Interviewer: What chemical problem does this site on the fungal WD40 repeat-containing protein SMU1 pose?

Designer: It offers a strand edge with backbone groups to pair, flanked by hydrophobic side chains and bordered by charged loops. A binder has to suit them together. The structures and binding effects here are all computed, not measured.

Interviewer: The target sequence is: MWDLKTGELLRTFAGHTRGLACVQFDGKTIVSGSSDQLIKVWEADSGQCIQTLRGHKDLVRTLHFTGGRRAVSGSYDQTIKVWDIVSGECTLDLKDVHTSWVFDVQFDTSRIVSTSQDQKIVIWDFSKELHVSDID

The starting minibinder is: MKKRKKYDVIFAALYGGKPVKDPKILRRRLKRILKRAGFELTEKQIDKAIKSNLKQVEKGKLYPKYEGDFEKVLNQ

Computed backbone of the complex, before any changes:
């Protein structure tokens, strides 16, 4: 990590030995995914790797992280995983719908939207739906 | 690699939800969710998605395998 004002090296984020495929940053916490199948969580100010999230079986192509505890990852292993970045736990593993590389994931409140080389857009809805005001 | 193609849209209701059977409600939900996710689909693409999802609902095919705890995810 470099300081854009001075060009000084502020932090070195060692740990991914292969190309990074995705990075997300909320101003304090960095979440990175790589072709080494790993997701790493870093504290930006210290440069410390505070979690390594294991479980994907291929390149981690995409991440969604907007702060807080939840990160969502999509991989060439055809799965989508939800993580608690504080505990390091994989809290949800979504499989058997995408049949090729997952290219993009996004989440909001109670839904994940994913895209894949299999030419599908999948909406994973895990809301307790009937208690939401749906005026449509 | 594959070029820009038509997307098949699948609505997978995982936890506590029932499959949406009313095509008017399904259309509204798909359009809202997909627009928030940054997708601009044509009405023809959405019509195809509605037909495909209603067919899957009739076949009971909206229960993909998953592992985990949705309540933990919702409370994160």
């Amino acid at each position: 990590m470099w300081d854009l004002k001075t060009g000084e090296l502020l932090r070195t984020f060692a740990g991914h030995t292969r190309g990074l495929a995705c990075v997300q940053f909320d101003g304090k916490t960095i979440v990175s995914g790589s072709s080494d199948q790993l997701i790493k969580v870093w504290e930006a100010d210290s440069g410390q790797c505070i979690q390594t999230l294991r479980g994907h079986k291929d390149l981690v192509r995409t991440l969604h992280f907007t702060g807080g505890r939840r990160a969502v990852s999509g991989s060439y292993d055809q799965t989508i995983k939800v993580w608690d970045i504080v505990s390091g736990e994989c809290t949800l593993d979504l499989k058997d719908v995408h049949t090729s590389w997952v290219f993009d994931v996004q989440f909001d409140t109670s839904r994940i939207v994913s895209t894949s080389q299999d030419q599908k857009i999948v909406i994973w809805d895990f809301s307790k739906e009937l208690h939401v005001s749906d005026i449509d | 690699m594959k070029k820009r193609k038509k997307y098949d849209v699948i609505f997978a209701a995982l936890y506590g939800g029932k499959p949406v059977k009313d095509p008017k409600i399904l259309r509204r939900r798909l359009k809202r969710i997909l627009k928030r996710a940054g997708f601009e689909l044509t009405e023809k693409q959405i019509d195809k998605a509605i037909k495909s999802n209603l067919k899957q609902v009739e076949k009971g095919k909206l229960y993909p395998k998953y592992e985990g705890d949705f309540e933990k995810v919702l409370n994160q």

How do they meet?

Designer: A binder strand pairs with the target from Gln119 to Asp125, with helices packing on either side. Numbers up to 76 refer to the binder and higher ones to the target, unless I say otherwise. Each mutant is built on the template, the best design so far, and compared with it.

Interviewer: What about Y7I+D8E+I10V+Y15K?

Designer: Tyr7 lies against Gln119, Lys120 and Ile121. Asp8 and Ile10 pair with the target strand, Ile10 also touching Lys120 and Val122, and Tyr15 meets Lys128. The modelled interaction gets stronger, making this the template. Backbone pairing persists, Glu8 reaches Lys120, and Lys15 forms a salt bridge with Glu129. These contacts may offset the smaller reach of Ile7 and Val10.

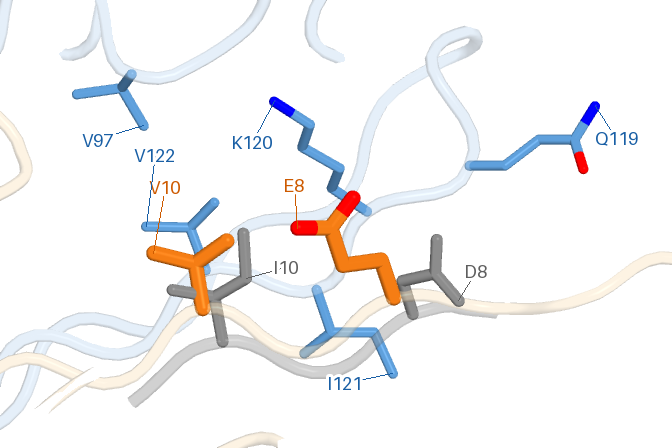
I10V and D8E near target Gln119 to Val122, with old side chains gray, new ones orange and target residues blue. Throughout, dashed lines are the polar contacts of just the one model drawn; only those that persist from model to model count as bonds in the text.

Interviewer: And E8P+K15F+L62K+Y66L?

Designer: Glu8 pairs with Gln119 and Ile121, Lys15 bridges to Glu129, and Leu62 and Tyr66 touch Trp124. This is predicted to be very harmful, and no reliable pose emerges. Proline lacks an amide hydrogen, so it may disrupt the strand pairing.

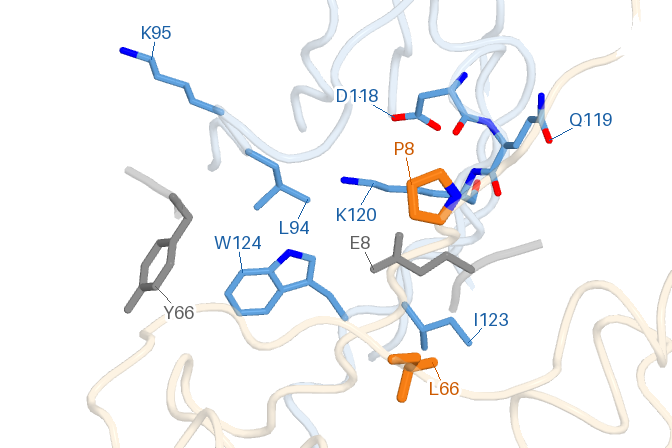
E8P and Y66L on the template's pose, near target Leu94, Gln119 and Trp124.

Interviewer: How does A12G+G16T+R29T+Q76Y fare?

Designer: Ala12 touches Trp124, Gly16 grazes Lys128, Arg29 bridges to Asp125, and Gln76 hydrogen-bonds to Trp83 and Thr91. The modelled interaction weakens. Tyr76 gains the target's Arg69 and Arg70 but loses the Trp83 bond. The Trp124 contact and Asp125 bridge go too, perhaps outweighing that gain.

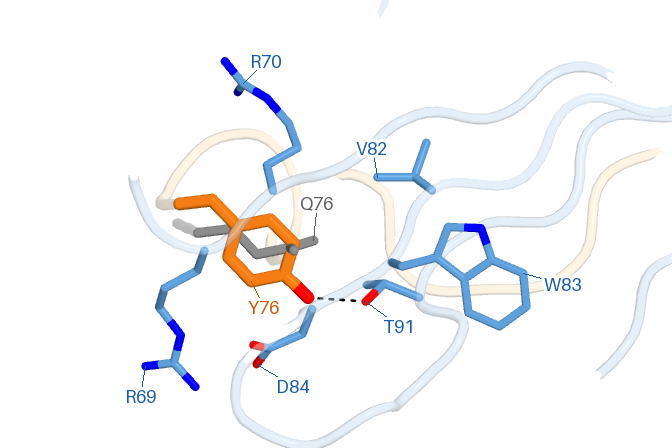
Q76Y beside target Arg69, Arg70, Trp83 and Thr91.

Interviewer: What does I7E+L14A+L34F+R36L do?

Designer: Ile7, Leu14 and Leu34 rest on Ile121, Phe126 and Ile123 respectively, while Arg36 bridges to Asp108. The modelled interaction becomes far weaker, with no dependable placement. Altering hydrophobic contacts while removing a salt bridge may disturb too much at once.

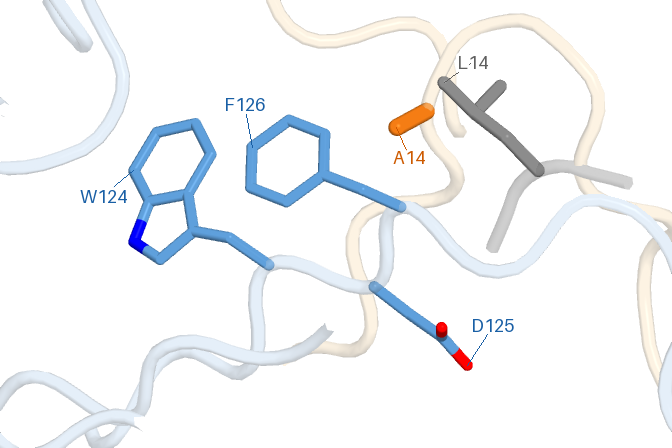
L14A beside target Trp124, Asp125 and Phe126.

Interviewer: Take K5G+F11H+A13K+D69G.

Designer: Lys5 has no lasting contact, Phe11 covers Ile123, Ala13 skims Asp125, and Asp69 pairs its backbone with Thr91. The set is predicted to be severely harmful, leaving the pose uncertain. Polar histidine may suit Ile123 poorly, and glycines could loosen the loops.

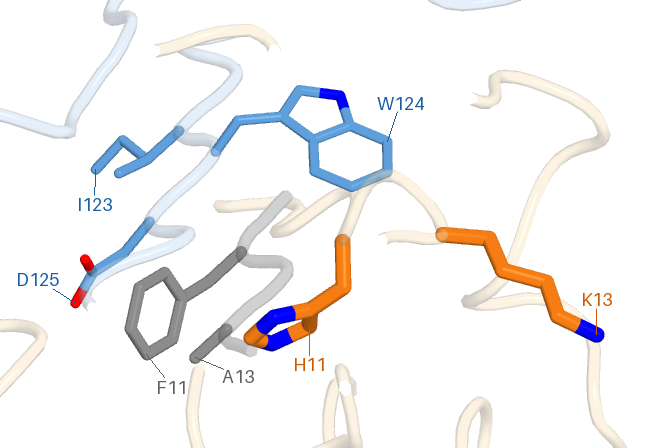
F11H and A13K on the template's pose, by target Ile123 to Asp125.

Interviewer: And K6A+K15L+G16D+V73Q?

Designer: Lys6 and Gly16 make only glancing contact, and Lys15 bridges to Glu129. Val73, in the last helix, nestles among Val82, Thr91, Leu92 and Phe126. A much weaker modelled interaction results, without a trustworthy pose. Glutamine's amide plausibly fits badly in that largely hydrophobic pocket.

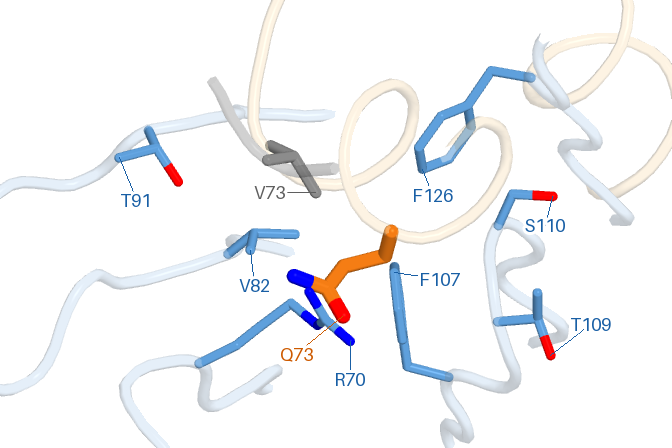
V73Q on the template's pose, among target Val82, Thr91 and Phe126.

Interviewer: What happens with K5S+K15R+E67F+Q76M?

Designer: Lys5 is free of the target, Lys15 bridges to Glu129 and Glu67 to Lys95, and Gln76 bonds to Trp83 and Thr91. These mutations are predicted to be highly harmful, and no clear binding mode remains. Phenylalanine and methionine cannot reproduce those polar side-chain contacts, which may contribute.

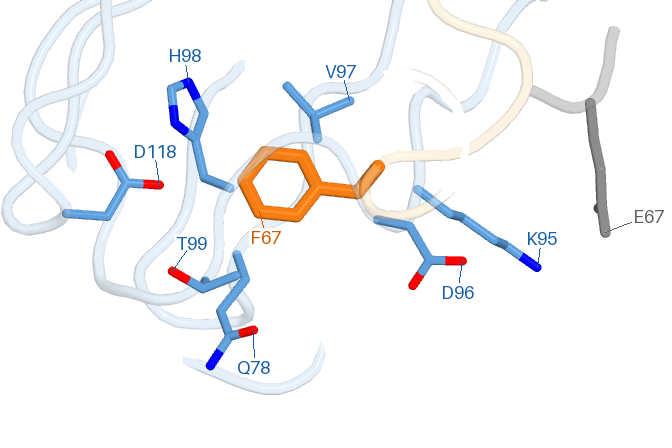
E67F on the template's pose, near target Lys95 and Asp96.

Interviewer: Consider K6R+R32F+L34V+V73R.

Designer: Lys6 brushes Gln119, Arg32 bridges to Asp134, Leu34 meets Ile123, and Val73 fills its pocket. The modelled interaction weakens sharply and the pose is unresolved. Like glutamine, arginine brings a long polar side chain to a site that seems to prefer a compact hydrophobic one.

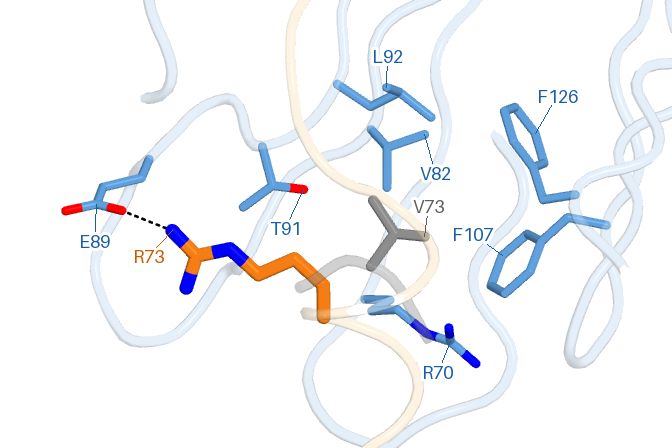
V73R among target Arg70, Val82, Leu92 and Phe126.

Interviewer: How about E8Q+F39Y+K65H+Q76F?

Designer: Glu8 touches Lys120, Phe39 covers Thr115 and Ile121, Lys65 pairs its backbone with Lys95, and Gln76 bonds to Trp83 and Thr91. The combination is predicted to be harmful. Gln8 keeps its contacts, but Tyr39 only skims Ile121, and His65 and Phe76 lose the hydrogen bonds. Those losses probably add up.

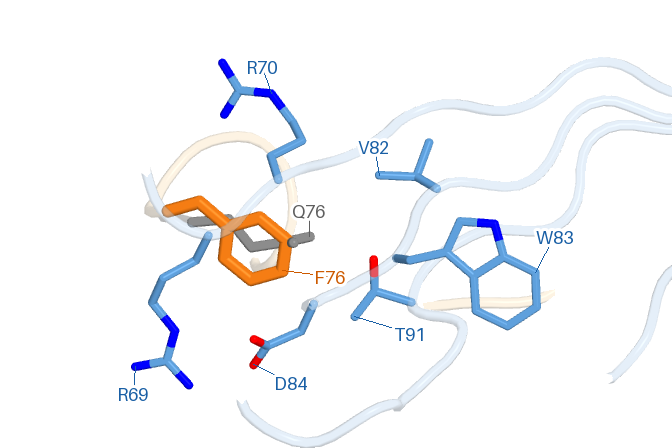
Q76F beside target Arg70, Asp84 and Thr91.

Interviewer: And I7Y+K15D+G16D+A37N?

Designer: Ile7 touches Ile121, Lys15 bridges to Glu129, Gly16 grazes Ser127 and Lys128, and Ala37 grazes Gln106 and Val113. The modelled interaction strengthens, and this becomes the template. The restored Tyr7 spans Gln119 to Ile121, Asp16 meets the oppositely charged Lys128, and Asn37 settles on Val113. Broader packing may be responsible. Evidently the bridge from position 15 is dispensable, and G16D alone is unlikely to explain the earlier loss.

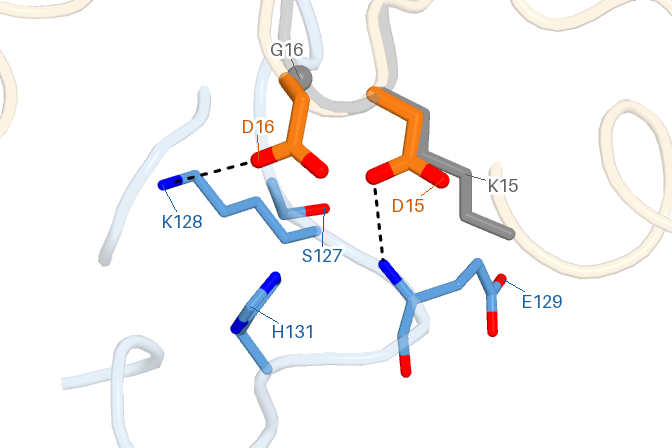
K15D and G16D beside target Ser127, Lys128 and Glu129.

Interviewer: What of A12K+P64I+Y66H+F70Y?

Designer: All these positions touch Trp124. Pro64 also meets Val97, Tyr66 meets Leu92 and Leu94, and Phe70 meets Leu92 and Phe126. The modelled interaction is weaker. Of the replacements, only Lys12 still reaches Trp124, so thinner coverage of this hydrophobic patch is a likely cause.

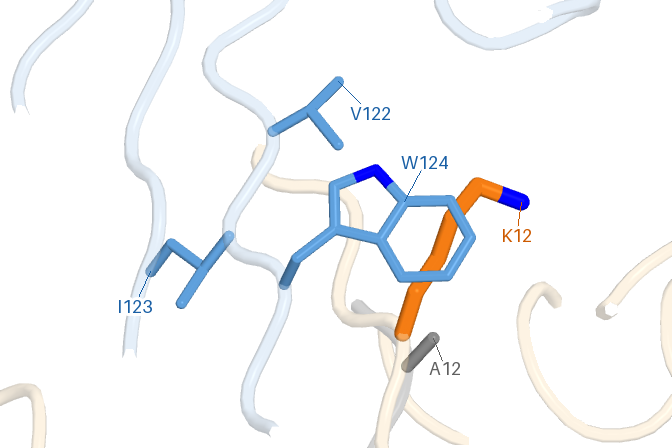
A12K beside target Val122, Ile123 and Trp124.

Interviewer: Take E8N+F11L+D15F+I25L.

Designer: Glu8 touches Lys120, Phe11 touches Ile123 and Asp125, Asp15 skims the loop around Lys128, and Ile25 stands clear. The effect is predicted to be very harmful. Asn8 lets go of Lys120, Leu11 keeps only Ile123, and Glu67 loses its backbone pairing with Asp93. These modest changes don't readily explain so large a drop.

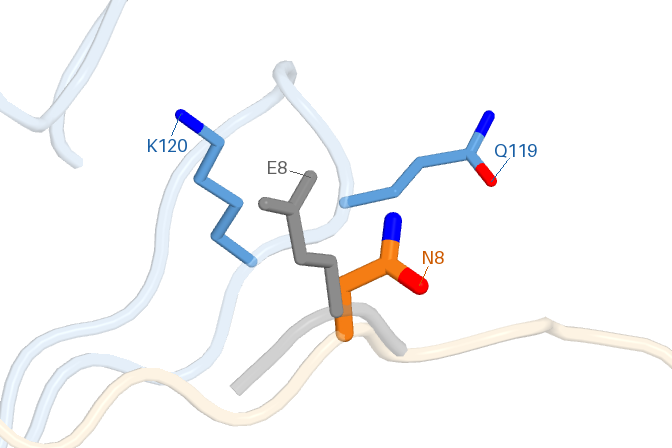
E8N beside target Gln119 and Lys120.

Interviewer: What does V9L+I33E+L34G+L62V do?

Designer: Ile33 and Leu34, in the first helix, cover Ile123, with Ile33 also touching Arg111 and Asp125. Val9 makes slight contact and Leu62 none that lasts. The modelled interaction gets far weaker, and the binder shifts. Leu9 packs more closely and Glu33 bridges to Arg111, but Glu33 also approaches the negative Asp125, while Gly34 loses contact. Repulsion and lost packing probably dominate.

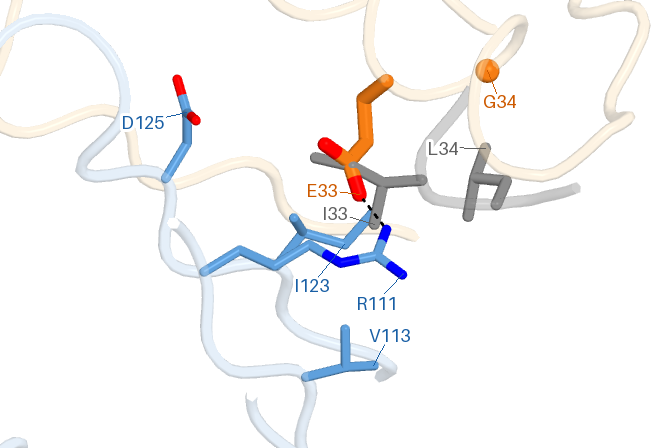
I33E and L34G near target Arg111, Ile123 and Asp125.

Interviewer: And Y7H+R36L+G68A+K72D?

Designer: Tyr7 spans Gln119 to Ile121, Gly68 skims Thr91 and Leu92, and Arg36 and Lys72 bridge to Asp108 and Glu89 respectively. Together the mutations are predicted to be strongly harmful. Both bridges vanish, as does the one from Glu67 to Lys95, and His7 misses Lys120. Losing so much charge pairing could account for it.

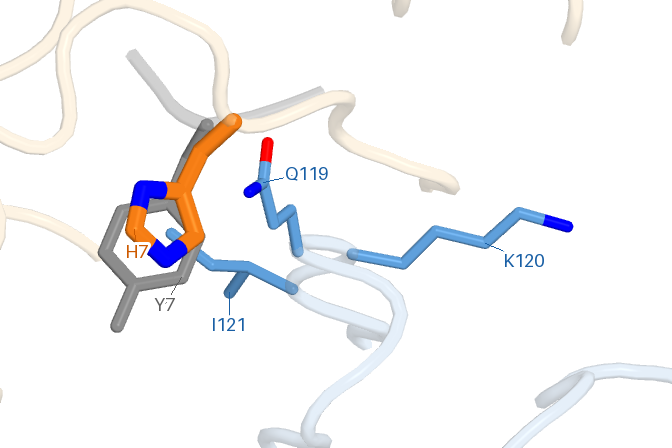
Y7H beside target Gln119, Lys120 and Ile121.

Interviewer: How does E8L+V10I+A12I+Y66F fare?

Designer: Glu8, Val10 and Ala12 line the paired strand, touching Lys120, Val122 and Trp124 in turn, while Tyr66 covers Leu92, Leu94 and Trp124. The modelled interaction weakens. The strand positions keep their contacts, but Phe66 loses Leu92, and Leu34 and Leu41 leave Ile123 and Ile121. Extra bulk along the strand may unsettle the surrounding packing.

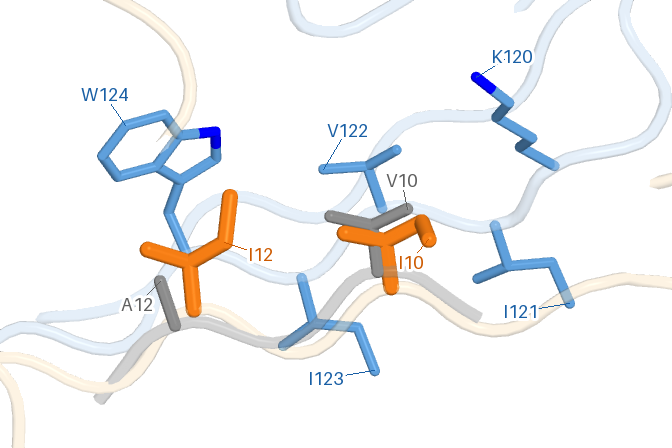
V10I and A12I along target Lys120 to Trp124.

Interviewer: Consider D15E+L30M+F39I+E71Y.

Designer: Asp15 and Leu30 hardly touch the target, Phe39 covers Val113, Thr115 and Ile121, and Glu71 bridges to Lys128. This is predicted to be very harmful. The pose moves, and although Glu15 reaches Glu129, Ile39 loses contact and Tyr71 cannot keep the bridge. As with F39Y, the patch under position 39 seems best served by phenylalanine.

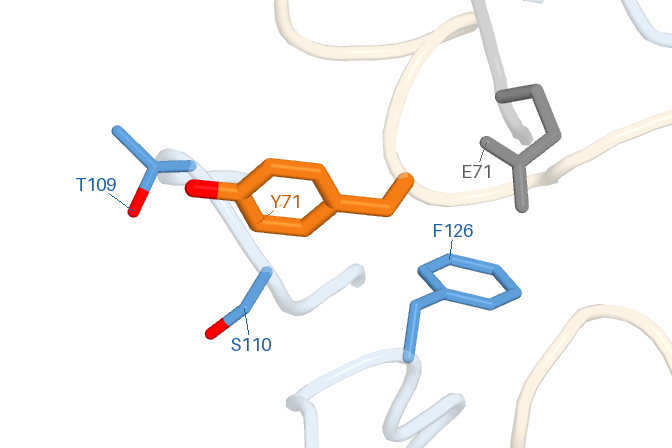
E71Y near target Thr109, Ser110 and Phe126, with the old binder laid onto the new pose.

Interviewer: What about V10I+F11I+L41I+N53H?

Designer: Val10 touches Val122, Phe11 touches Ile123 and Asp125, Leu41 touches Ile121, and Asn53 lies off the interface. The modelled interaction gets stronger, so this is the new template. Ile10 trades Val122 for Lys120, Ile11 keeps Ile123, Ile41 draws back, and His53 stays clear. Leu74 gains Thr109 and Ile112, while Arg36 loses its bridge. Isoleucine's preference for strands may help, though no mutation is isolated.

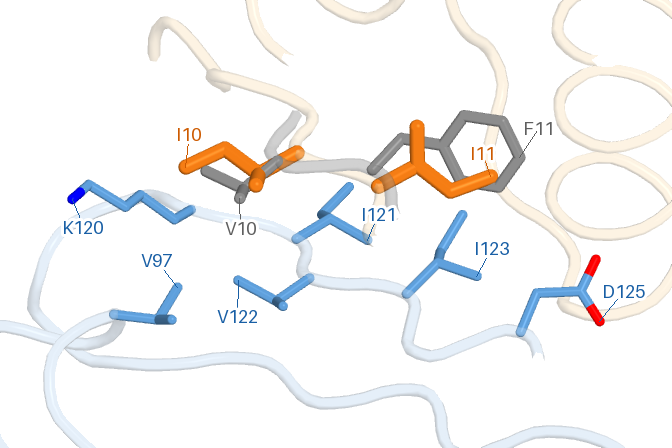
V10I and F11I along target Lys120 to Asp125.

Interviewer: And Y7M+I11Y+F39H+E71Y?

Designer: Tyr7 rests on Ile121, Ile11 on Ile123, and Phe39 on Thr115 and Ile121, while Glu71 grazes Thr109 and Lys128. The modelled interaction becomes much weaker. Met7 spreads further and Tyr11 hydrogen-bonds to Asp125, but His39 loses Thr115, and Arg28 and Arg29 lose bridges to Glu129. Again, more polar rings at 11 and 39 may fit poorly.

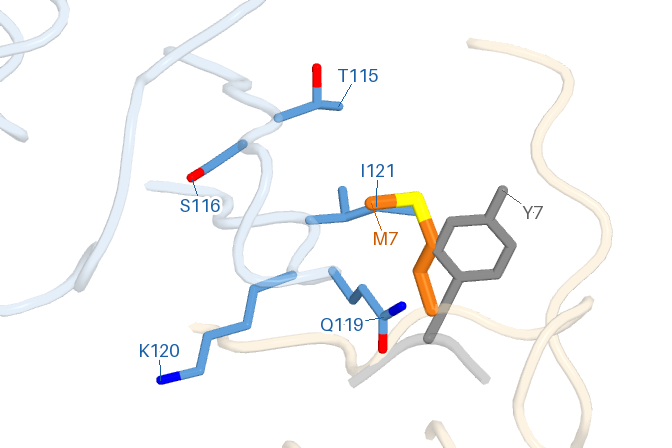
Y7M near target Gln119, Lys120 and Ile121.

Interviewer: What happens with E8S+R32K+F70Y+N75L?

Designer: Glu8 touches Lys120, Arg32 sits near the likewise positive Arg111, Phe70 covers Leu92 and Phe126, and Asn75 meets Thr109. The set is predicted to be harmless but no improvement, so the template stays. Ser8 keeps the backbone pairing, and the Lys120, Leu92 and Thr109 contacts go. Lys32 avoids Arg111, perhaps compensating.

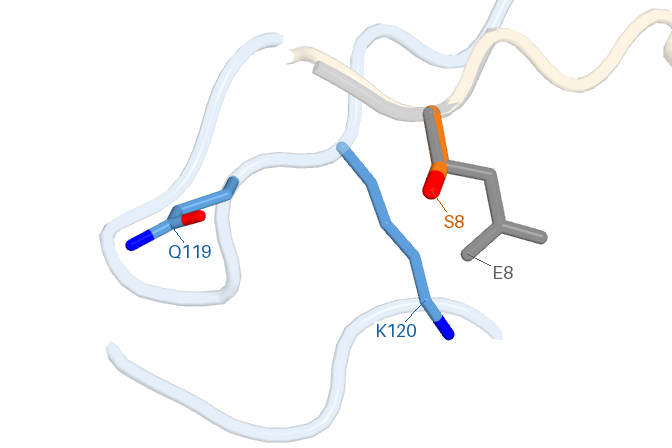
E8S beside target Gln119 and Lys120.

Interviewer: Which design is best overall?

Designer: The template formed by V10I+F11I+L41I+N53H. Its interface is confidently modelled, and its predicted binding is far stronger than the start's. Its sequence is: MKKRKKYEVIIAALDDGKPVKDPKILRRRLKRILKRNGFEITEKQIDKAIKSHLKQVEKGKLYPKYEGDFEKVLNQ

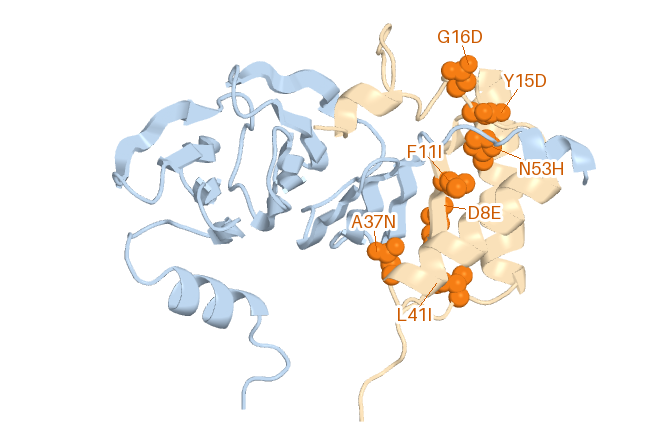
The final complex, with the target pale blue, the binder pale orange and side chains differing from the start as orange spheres.

Interviewer: So what does this target want from a binder?

Designer: The predictions favor a strand whose positions 8, 10, 12 and 14 pair with the target's edge from Gln119 to Asp125. Position 8 tolerates glutamate or serine, but proline is best avoided. They favor hydrophobic side chains at 11, 33 and 34 over Ile123, and phenylalanine at 39 against Thr115 and Ile121. On the other side, Pro64, Tyr66, Phe70, a compact Val73 and Leu74 cover the surface formed by Val82, Leu92, Leu94, Trp124 and Phe126.

At the rim they favor complementary charges, with Asp16 facing Lys128, and Arg28 and Arg29 facing the acidic patch of Asp125 and Glu129. Since the mutations come in groups, each preference is an inference. The predictions weigh against long polar residues at 73, more polar rings at 11 and 39, and giving up hydrophobic packing at 33 and 34 for a new salt bridge.